# A helical minibinder on the sheet of bacterial holo-[acyl-carrier-protein] synthase

An exposed β-sheet offers a binder broad, shallow relief, with greasy side chains lying among hydroxyls and charges. The chemical problem is to cover the nonpolar patches without crowding the surface or stranding polar groups away from water. Here the sheet belongs to bacterial holo-[acyl-carrier-protein] synthase, and the binder is an 89-residue miniprotein that lays two helices across it.

Target sequence: MIVGLGLDVVEVARVAQALARHGERFLFRCFLPGELARPHDPEHVAGLFAAKEAAFKALGTGWGEGVGWHDVVVERDAAGKPNLTFHGPAQERMQTLGAQRVLVSITHTDHWAAAVVILSL

Starting binder sequence: HPSSSSSLSEEEQEELEEEIQEIAALLMEIMAKFADAAAEAEEEAADDDDDDDEDSEEELEAKFRSIKDEMKEEMEELVREAIAEQASQ

The two are predicted to dock like this:
Amino acid sequence: MIVGLGLDVVEVARVAQALARHGERFLFRCFLPGELARPHDPEHVAGLFAAKEAAFKALGTGWGEGVGWHDVVVERDAAGKPNLTFHGPAQERMQTLGAQRVLVSITHTDHWAAAVVILSL
Amino acid sequence: HPSSSSSLSEEEQEELEEEIQEIAALLMEIMAKFADAAAEAEEEAADDDDDDDEDSEEELEAKFRSIKDEMKEEMEELVREAIAEQASQ
């Protein structure tokens, strides 16, 4: 049933520092245009960053060399609920695991953002 | 035929959604617990250090890092237990 599971926690302050130091370079490294509804909001960015890290872990620790930031893409449904789509090497890894579905939940407080990703049949 | 052989049934999808919602709710409760701890630590630092500056900020950052590390460990234990319980059932 569950074939992959990942969790990550990210400090909002560390994302705010990265935004202040690197700006658009940080955003382009991690996200495609349109993935971020609020690219200047550190809590929003931290949540999506945590979601991608959790997705890398769900695909298997140690695959970072073959799966990049843009291979995992954040999309939103009509209600604004985030979902993840996998492309290229990430999609190939998902197929190798036999996974048919990706489930994601993202939340944050003033200090932290956390995400859980489940890959299932 | 393809929809039944390689994908979950509607009932199985609902059960999986319930499982992820339970895990996510527990993770959110853990984060809320440690967010309260961070707010309390921030208040204590302000009361004790009336006039100070750089040293107070370093102490607060160290407390936040410690709280974050403890929170991550608790979350990882919860996830590990949830996977183990699901495998046994």

All structures and outcomes below are computed, and none has been checked by experiment. Each round alters the best design so far and is compared with it. Mutations always refer to the binder.

## The first helix along the Leu103–Thr107 strand

Round 1. Owing to Q13H/E19L/I20V, the complex is predicted to strengthen. All three positions lie in the binder's first helix. His13 rests against target Arg101, as glutamine did, and adds a hydrogen bond to it. Val20 keeps isoleucine's hold on target Leu103 and Ile118, while Leu19, like the glutamate before it, only grazes target Ile2. The new hydrogen bond may help, but the credit cannot be divided. All three mutations are carried forward.

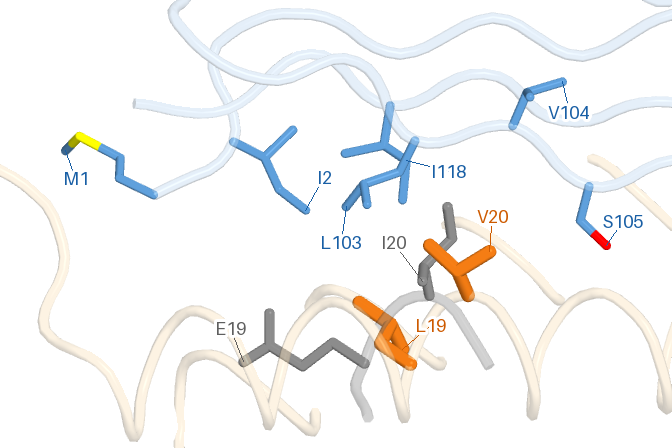
I20V and E19L near target Ile2, Leu103 and Ile118, with old side chains gray, new ones orange and target residues blue. These views use one predicted model apiece and draw its polar contacts as dashes; the text follows the consensus of the predictions, so the two can differ.

Round 2. The predicted effect of A24G on binding is favorable. Either residue makes only glancing contact with target Ser105 and Thr107, so the contacts do not explain the gain. Glycine usually costs a helix some stability, but removing the methyl group may let this one settle closer to the strand. Gly24 is kept.

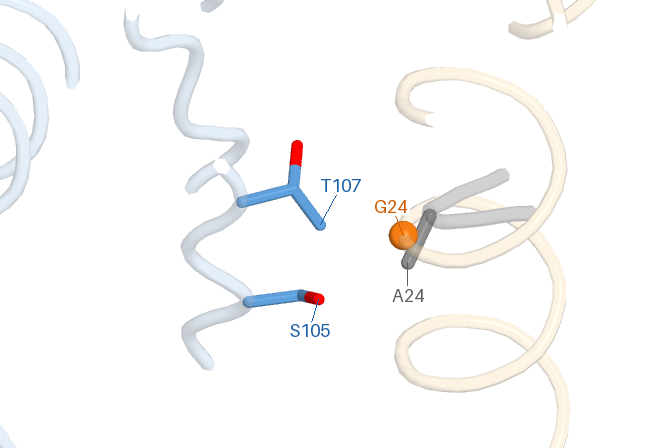
A24G opposite target Ser105 and Thr107.

Round 3. Here V20A/I23L/F64N is examined. Modelled binding is diminished by it. Ala20 gives up valine's packing against target Leu103, Ser105 and Ile118, leaving a backbone hydrogen bond to Ser105. Leu23 still meets target Val116. In the second helix, Asn64 loses phenylalanine's contact with target His111 and Trp112 and merely brushes Glu11. Either loss of nonpolar surface could be responsible, and the set is discarded.

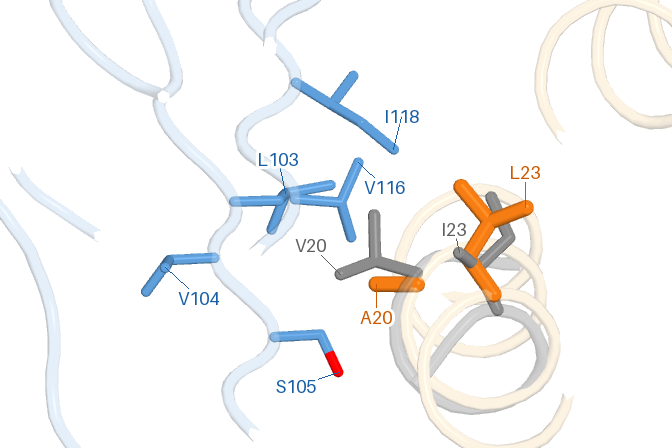
V20A and I23L beside target Leu103, Ser105, Val116 and Ile118.

Round 4. With G24S, the predicted complex weakens sharply. Serine forms a hydrogen bond to target Ser105, yet farther along the binder, Leu8 leaves target Leu121 and His13 loses its hold on Arg101. Together with the alanine result, this suggests that even a small side chain here shifts the helix, at a cost that a local hydrogen bond does not repay. Glycine stays.

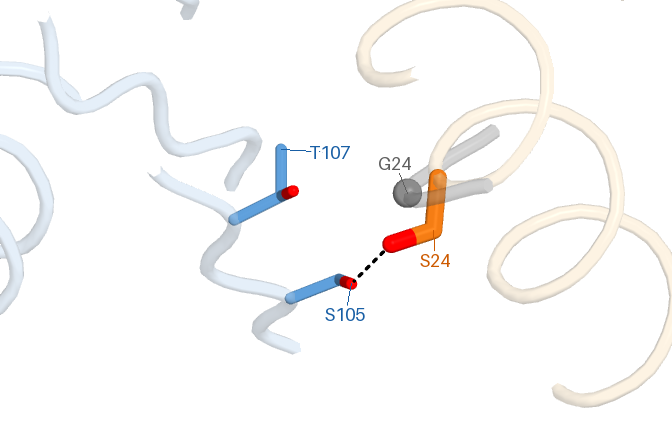
G24S facing target Ser105 and Thr107.

## The surface around Trp112

Round 5. For Q21E/I23V/K68E, the computed effect on binding is unfavorable. Glu21 gains a salt bridge to target Lys81 where glutamine had no steady partner, and Val23 remains on target Val116. Glu68 packs against target Trp112 and hydrogen-bonds to it, but it loses lysine's contact with Val9 and brings negative charge close to Glu11. Binder Phe64 also slips off Trp112. Repulsion is a plausible cause, though untested alone, and none of the three is retained.

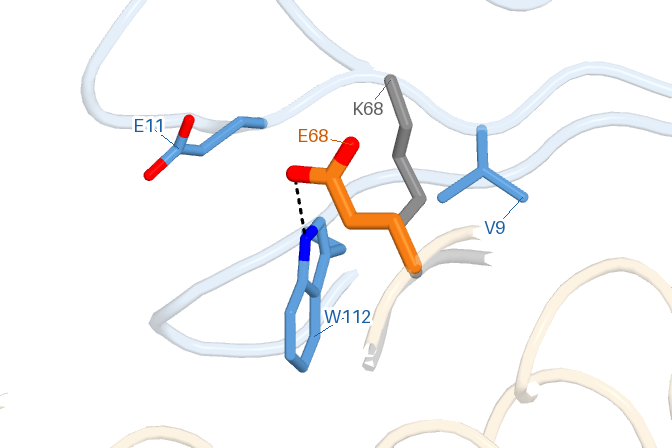
K68E among target Val9, Glu11 and Trp112.

Round 6. Next A38R is examined, and predicted binding is enhanced by it. Alanine at this first-helix position reaches only target His111. Arginine also lies against Trp112 and forms a salt bridge with Glu11, so its long, positively tipped chain seems suited to an aromatic patch with an acidic neighbor. The surroundings rearrange: binder Phe34 arrives on Trp112 as Phe64 and Lys68 leave it, and binder Met28 picks up target Thr109. Arg38 joins the best design so far.

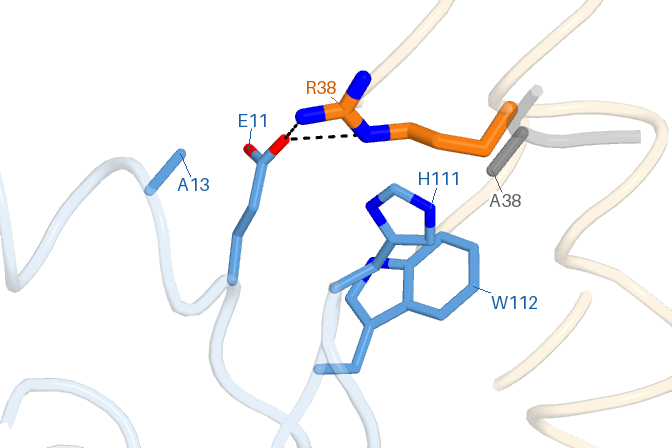
A38R with target Glu11, His111 and Trp112.

Round 7. Owing to G24A/F34A, the modelled complex weakens greatly. Ala24 again only skims target Ser105 and Thr107, while Ala34 has no steady contact in place of phenylalanine's packing on Trp112. Binder Ile67 loses that tryptophan too, and Met28 loses target Thr109. Alanine at 24 has already fared worse than glycine, so removing the aromatic ring may compound that penalty, but its share is unknown. Both are dropped.

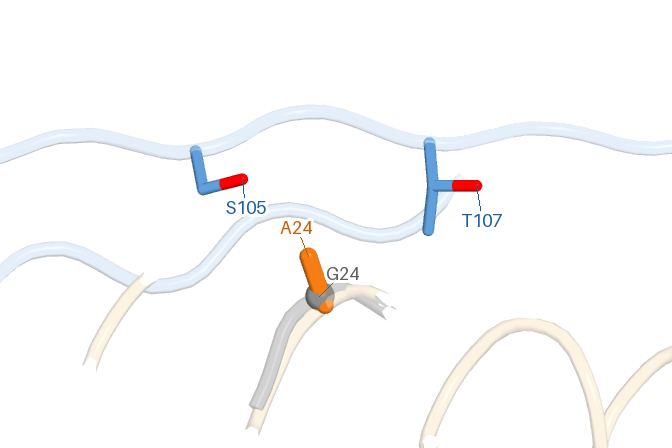
G24A across from target Ser105 and Thr107.

Round 8. The effect of K68F/Q86I on binding is predicted to be favorable. Lys68 at this stage touches only target Val9, whereas phenylalanine spans Val9, Glu11 and Trp112. Binder Val79 also gains target Leu7. The improvement comes despite the loss of two salt bridges, from binder Arg38 to target Glu11 and from binder Lys72 to target Asp8. Neither glutamine nor isoleucine at 86 makes steady contact, so the ring at 68 is the likelier contributor, though it is not tested alone. Both mutations are carried forward.

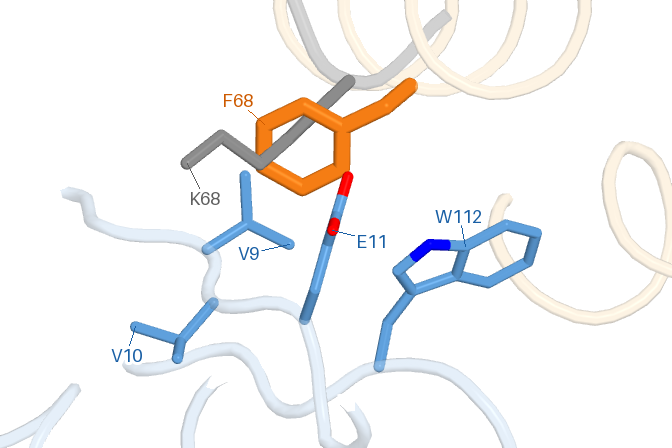
K68F against target Val9, Glu11 and Trp112.

Round 9. Here M71L is examined. Predicted binding is greatly diminished by it. Met71, in the second helix, packs against target Trp112, but the leucine variant cannot be placed on the target with confidence, so its contacts are unknown. A branched side chain may fit less easily than flexible methionine among the present neighbors. Met71 is retained.

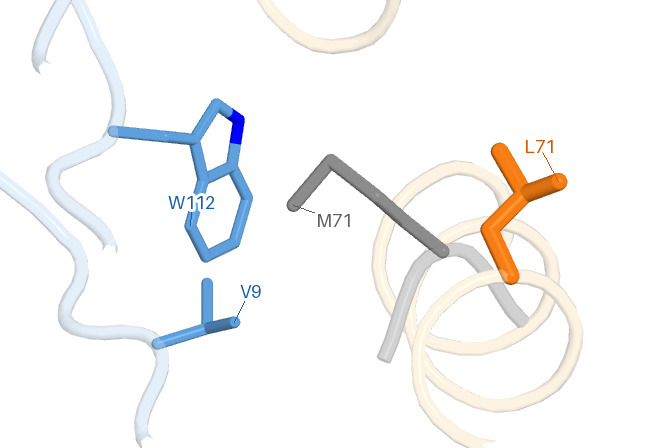
M71L near target Val9 and Trp112.

## The first helix at the Thr107–Ala114 hairpin

Round 10. With M31L/I83V, the complex is expected to weaken. Met31 stretches across target Thr107, His108, Thr109, Trp112 and Ala114, and leucine keeps all of these except Ala114. Val83, in the second helix, meets target Ile2 and Leu5 just as isoleucine does. Elsewhere, binder Met28 loses target Thr109, and binder Arg65 comes near the similarly charged target Arg14. The pair is set aside.

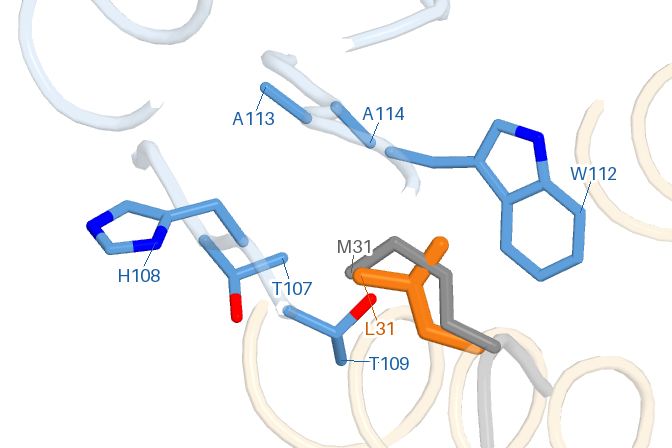
M31L over target Thr107, Thr109, Trp112 and Ala114.

Round 11. For M31L alone, the predicted effect on binding is unfavorable. Contact with target Ala114 again disappears, as does that between binder Met28 and target Thr109. This mutation is thus enough to do harm without I83V. Methionine's longer, unbranched chain probably reaches a part of the sheet that leucine cannot, and it stays.

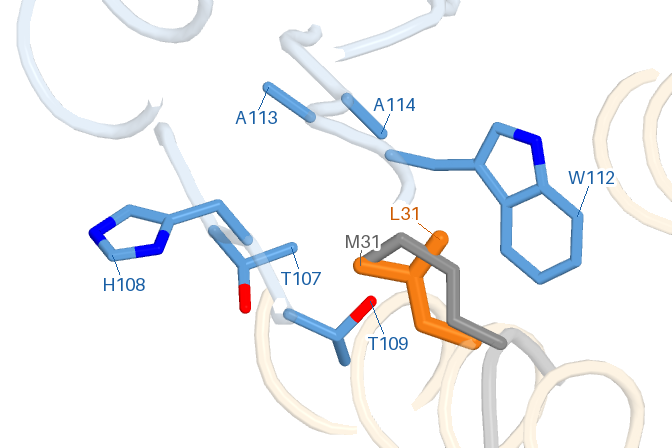
M31L on its own, with target Thr107, His108, Thr109, Trp112 and Ala114.

Round 12. When F34Y is examined, computed binding is essentially unaffected. Both rings pack against target Trp112, and the added hydroxyl finds no evident partner. The best design so far keeps phenylalanine.

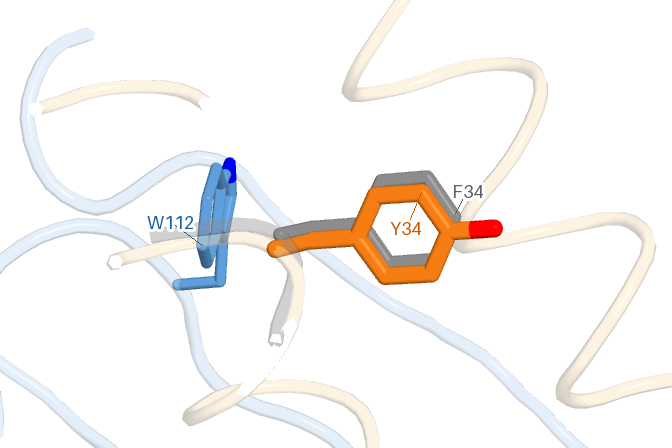
F34Y beside target Trp112.

## The amino-terminal loop and contacts along both helices

Round 13. With S6G, the predicted complex holds about as before. Serine in the binder's amino-terminal loop lightly touches target Gln100 and Leu121, and glycine brushes only Leu121. So peripheral a side chain apparently contributes little. The mutation is not adopted.

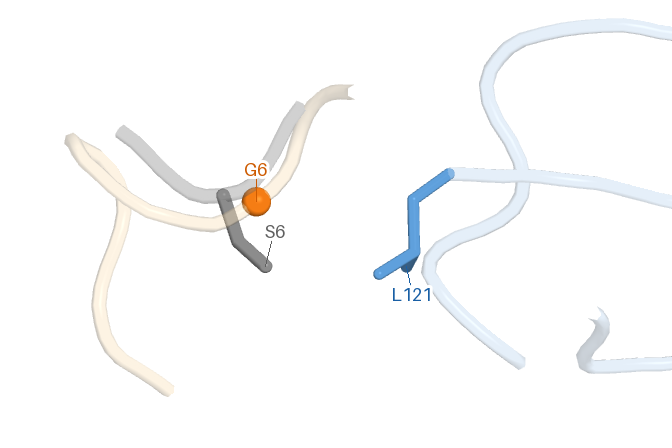
S6G next to target Leu121.

Round 14. The predicted effect of L8F/K72I/E76I on binding is strongly unfavorable. Beforehand, Leu8 in the loop rests on target Met1 and Leu121. In the second helix, Lys72 lies on target Val9, near the like charge of Lys57, and Glu76 lies on Leu7. The variant yields no reliable bound arrangement, so no single mutation can be blamed. Making these positions more hydrophobic together does not help, even though it removes a possible repulsion, and all three are rejected.

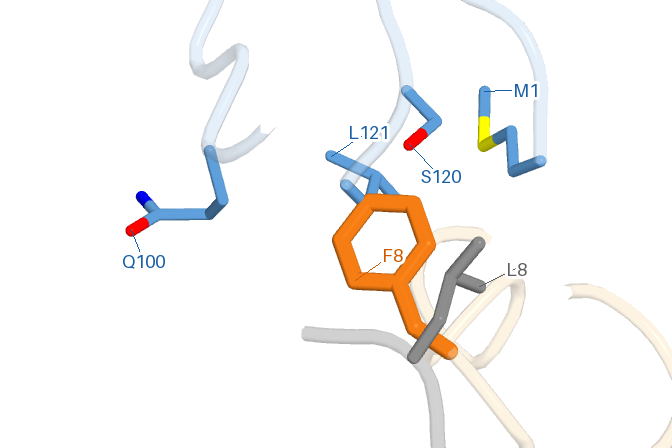
L8F, overlaid on the earlier design's pose, with target Met1, Gln100, Ser120 and Leu121.

Round 15. Here H13L/A35D is examined, and modelled binding is diminished by it. Leu13 packs on target Arg101 as histidine does. Alanine at 35 scarcely meets target His111 and Trp112, whereas aspartate packs on Thr109 and hydrogen-bonds to Thr109 and Trp112. Meanwhile binder Met28 loses Thr109 and binder Val20 loses target Val104. The new bonds may not repay the cost of stripping water from a carboxylate, although H13L could also contribute. Neither is kept.

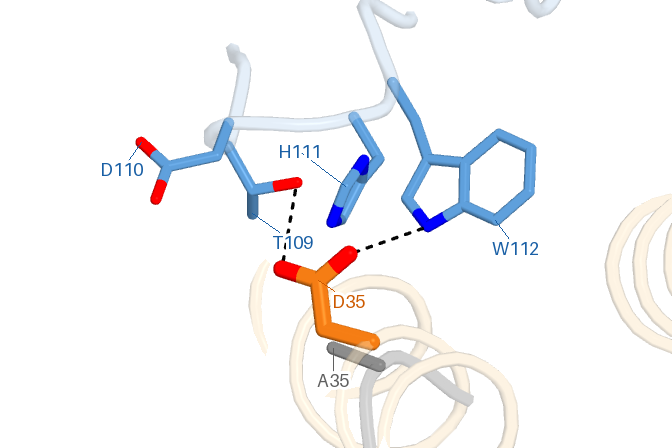
A35D by target Thr109, Asp110, His111 and Trp112.

Round 16. Owing to H13W/V20H/F68I, the complex is predicted to weaken severely. The mutations alter His13 on target Arg101, Val20 on target Leu103, Val104, Ser105 and Ile118, and Phe68 on target Val9, Glu11 and Trp112. No dependable model of the complex emerges. A larger, polar histidine may suit valine's mostly nonpolar niche poorly, but the other two changes are also suspects. The set is discarded.

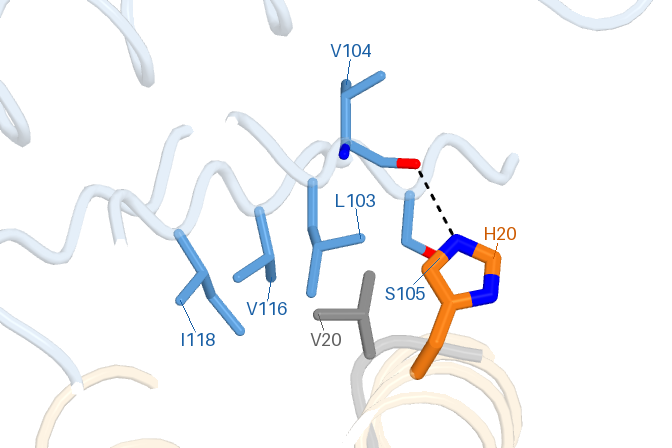
V20H amid target Leu103, Val104, Ser105 and Ile118.

Round 17. For F34Y/M71L, the computed effect on binding is roughly null. Tyr34 stays on target Trp112, and Leu71 keeps methionine's contact with Trp112 while adding Val9. This contrasts with the large loss from M71L alone. Tyrosine may help accommodate leucine, since both touch the same tryptophan, or the earlier result may reflect uncertainty in the prediction. The contacts do not settle the matter, and the pair is not adopted.

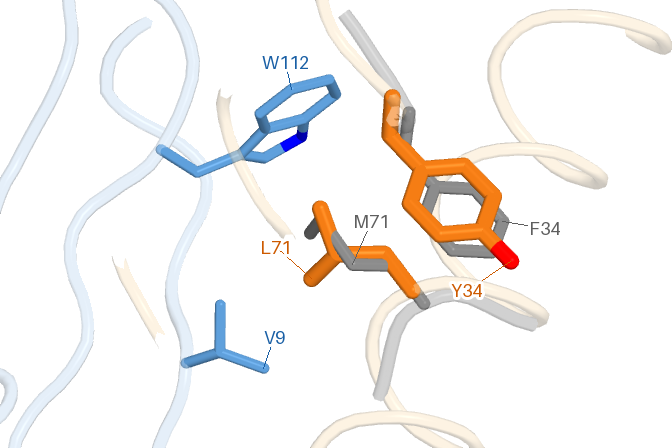
M71L and F34Y around target Val9 and Trp112.

## The assembled interface

The best design overall comes from round 8 and carries Q13H/E19L/I20V/A24G/A38R/K68F/Q86I. It is predicted to bind far better than the starting design, through a confidently modelled interface.

Final binder sequence: HPSSSSSLSEEEHEELEELVQEIGALLMEIMAKFADARAEAEEEAADDDDDDDEDSEEELEAKFRSIFDEMKEEMEELVREAIAEIASQ

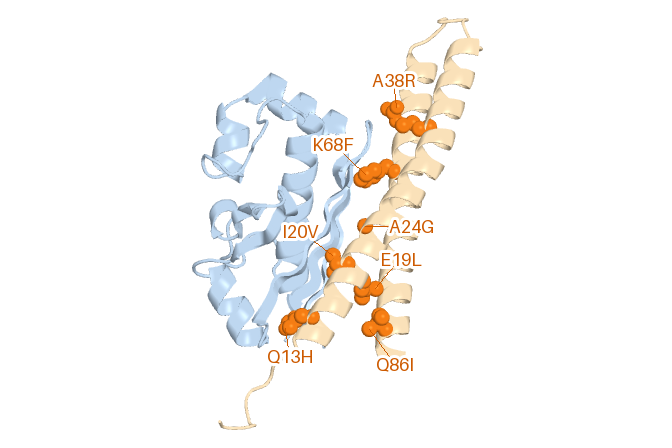
The whole final complex, with the target pale blue, the binder pale orange and side chains that differ from the start as orange spheres.

The predictions favor a largely nonpolar binder face that sits close to the sheet. Target Trp112 is its hub, surrounded by binder Met31, Phe34, Arg38, Ile67, Phe68 and Met71. They favor methionine at 31 for its reach, either phenylalanine or tyrosine at 34, and arginine at 38, which ends up hydrogen-bonded to target His111. Phenylalanine appears to suit 68, and methionine is the safer choice at 71, where leucine is tolerated only alongside Tyr34.

Elsewhere, the favored design has glycine at 24 opposite target Ser105 and Thr107, a compact hydrophobic residue at 20 over Leu103 and Ile118, and histidine at 13 against Arg101. Binder Leu27, Met75, Val79 and Ile83 cover the target's Leu5, Leu7 and Val9. The predictions argue against alanine or serine at 24 and leucine at 31 and, less certainly, against acidic residues at 35 or 68 and trimming the packing side chains at 20 or 34. An added hydrogen bond or salt bridge appears to be a poor trade when existing packing is lost to make it.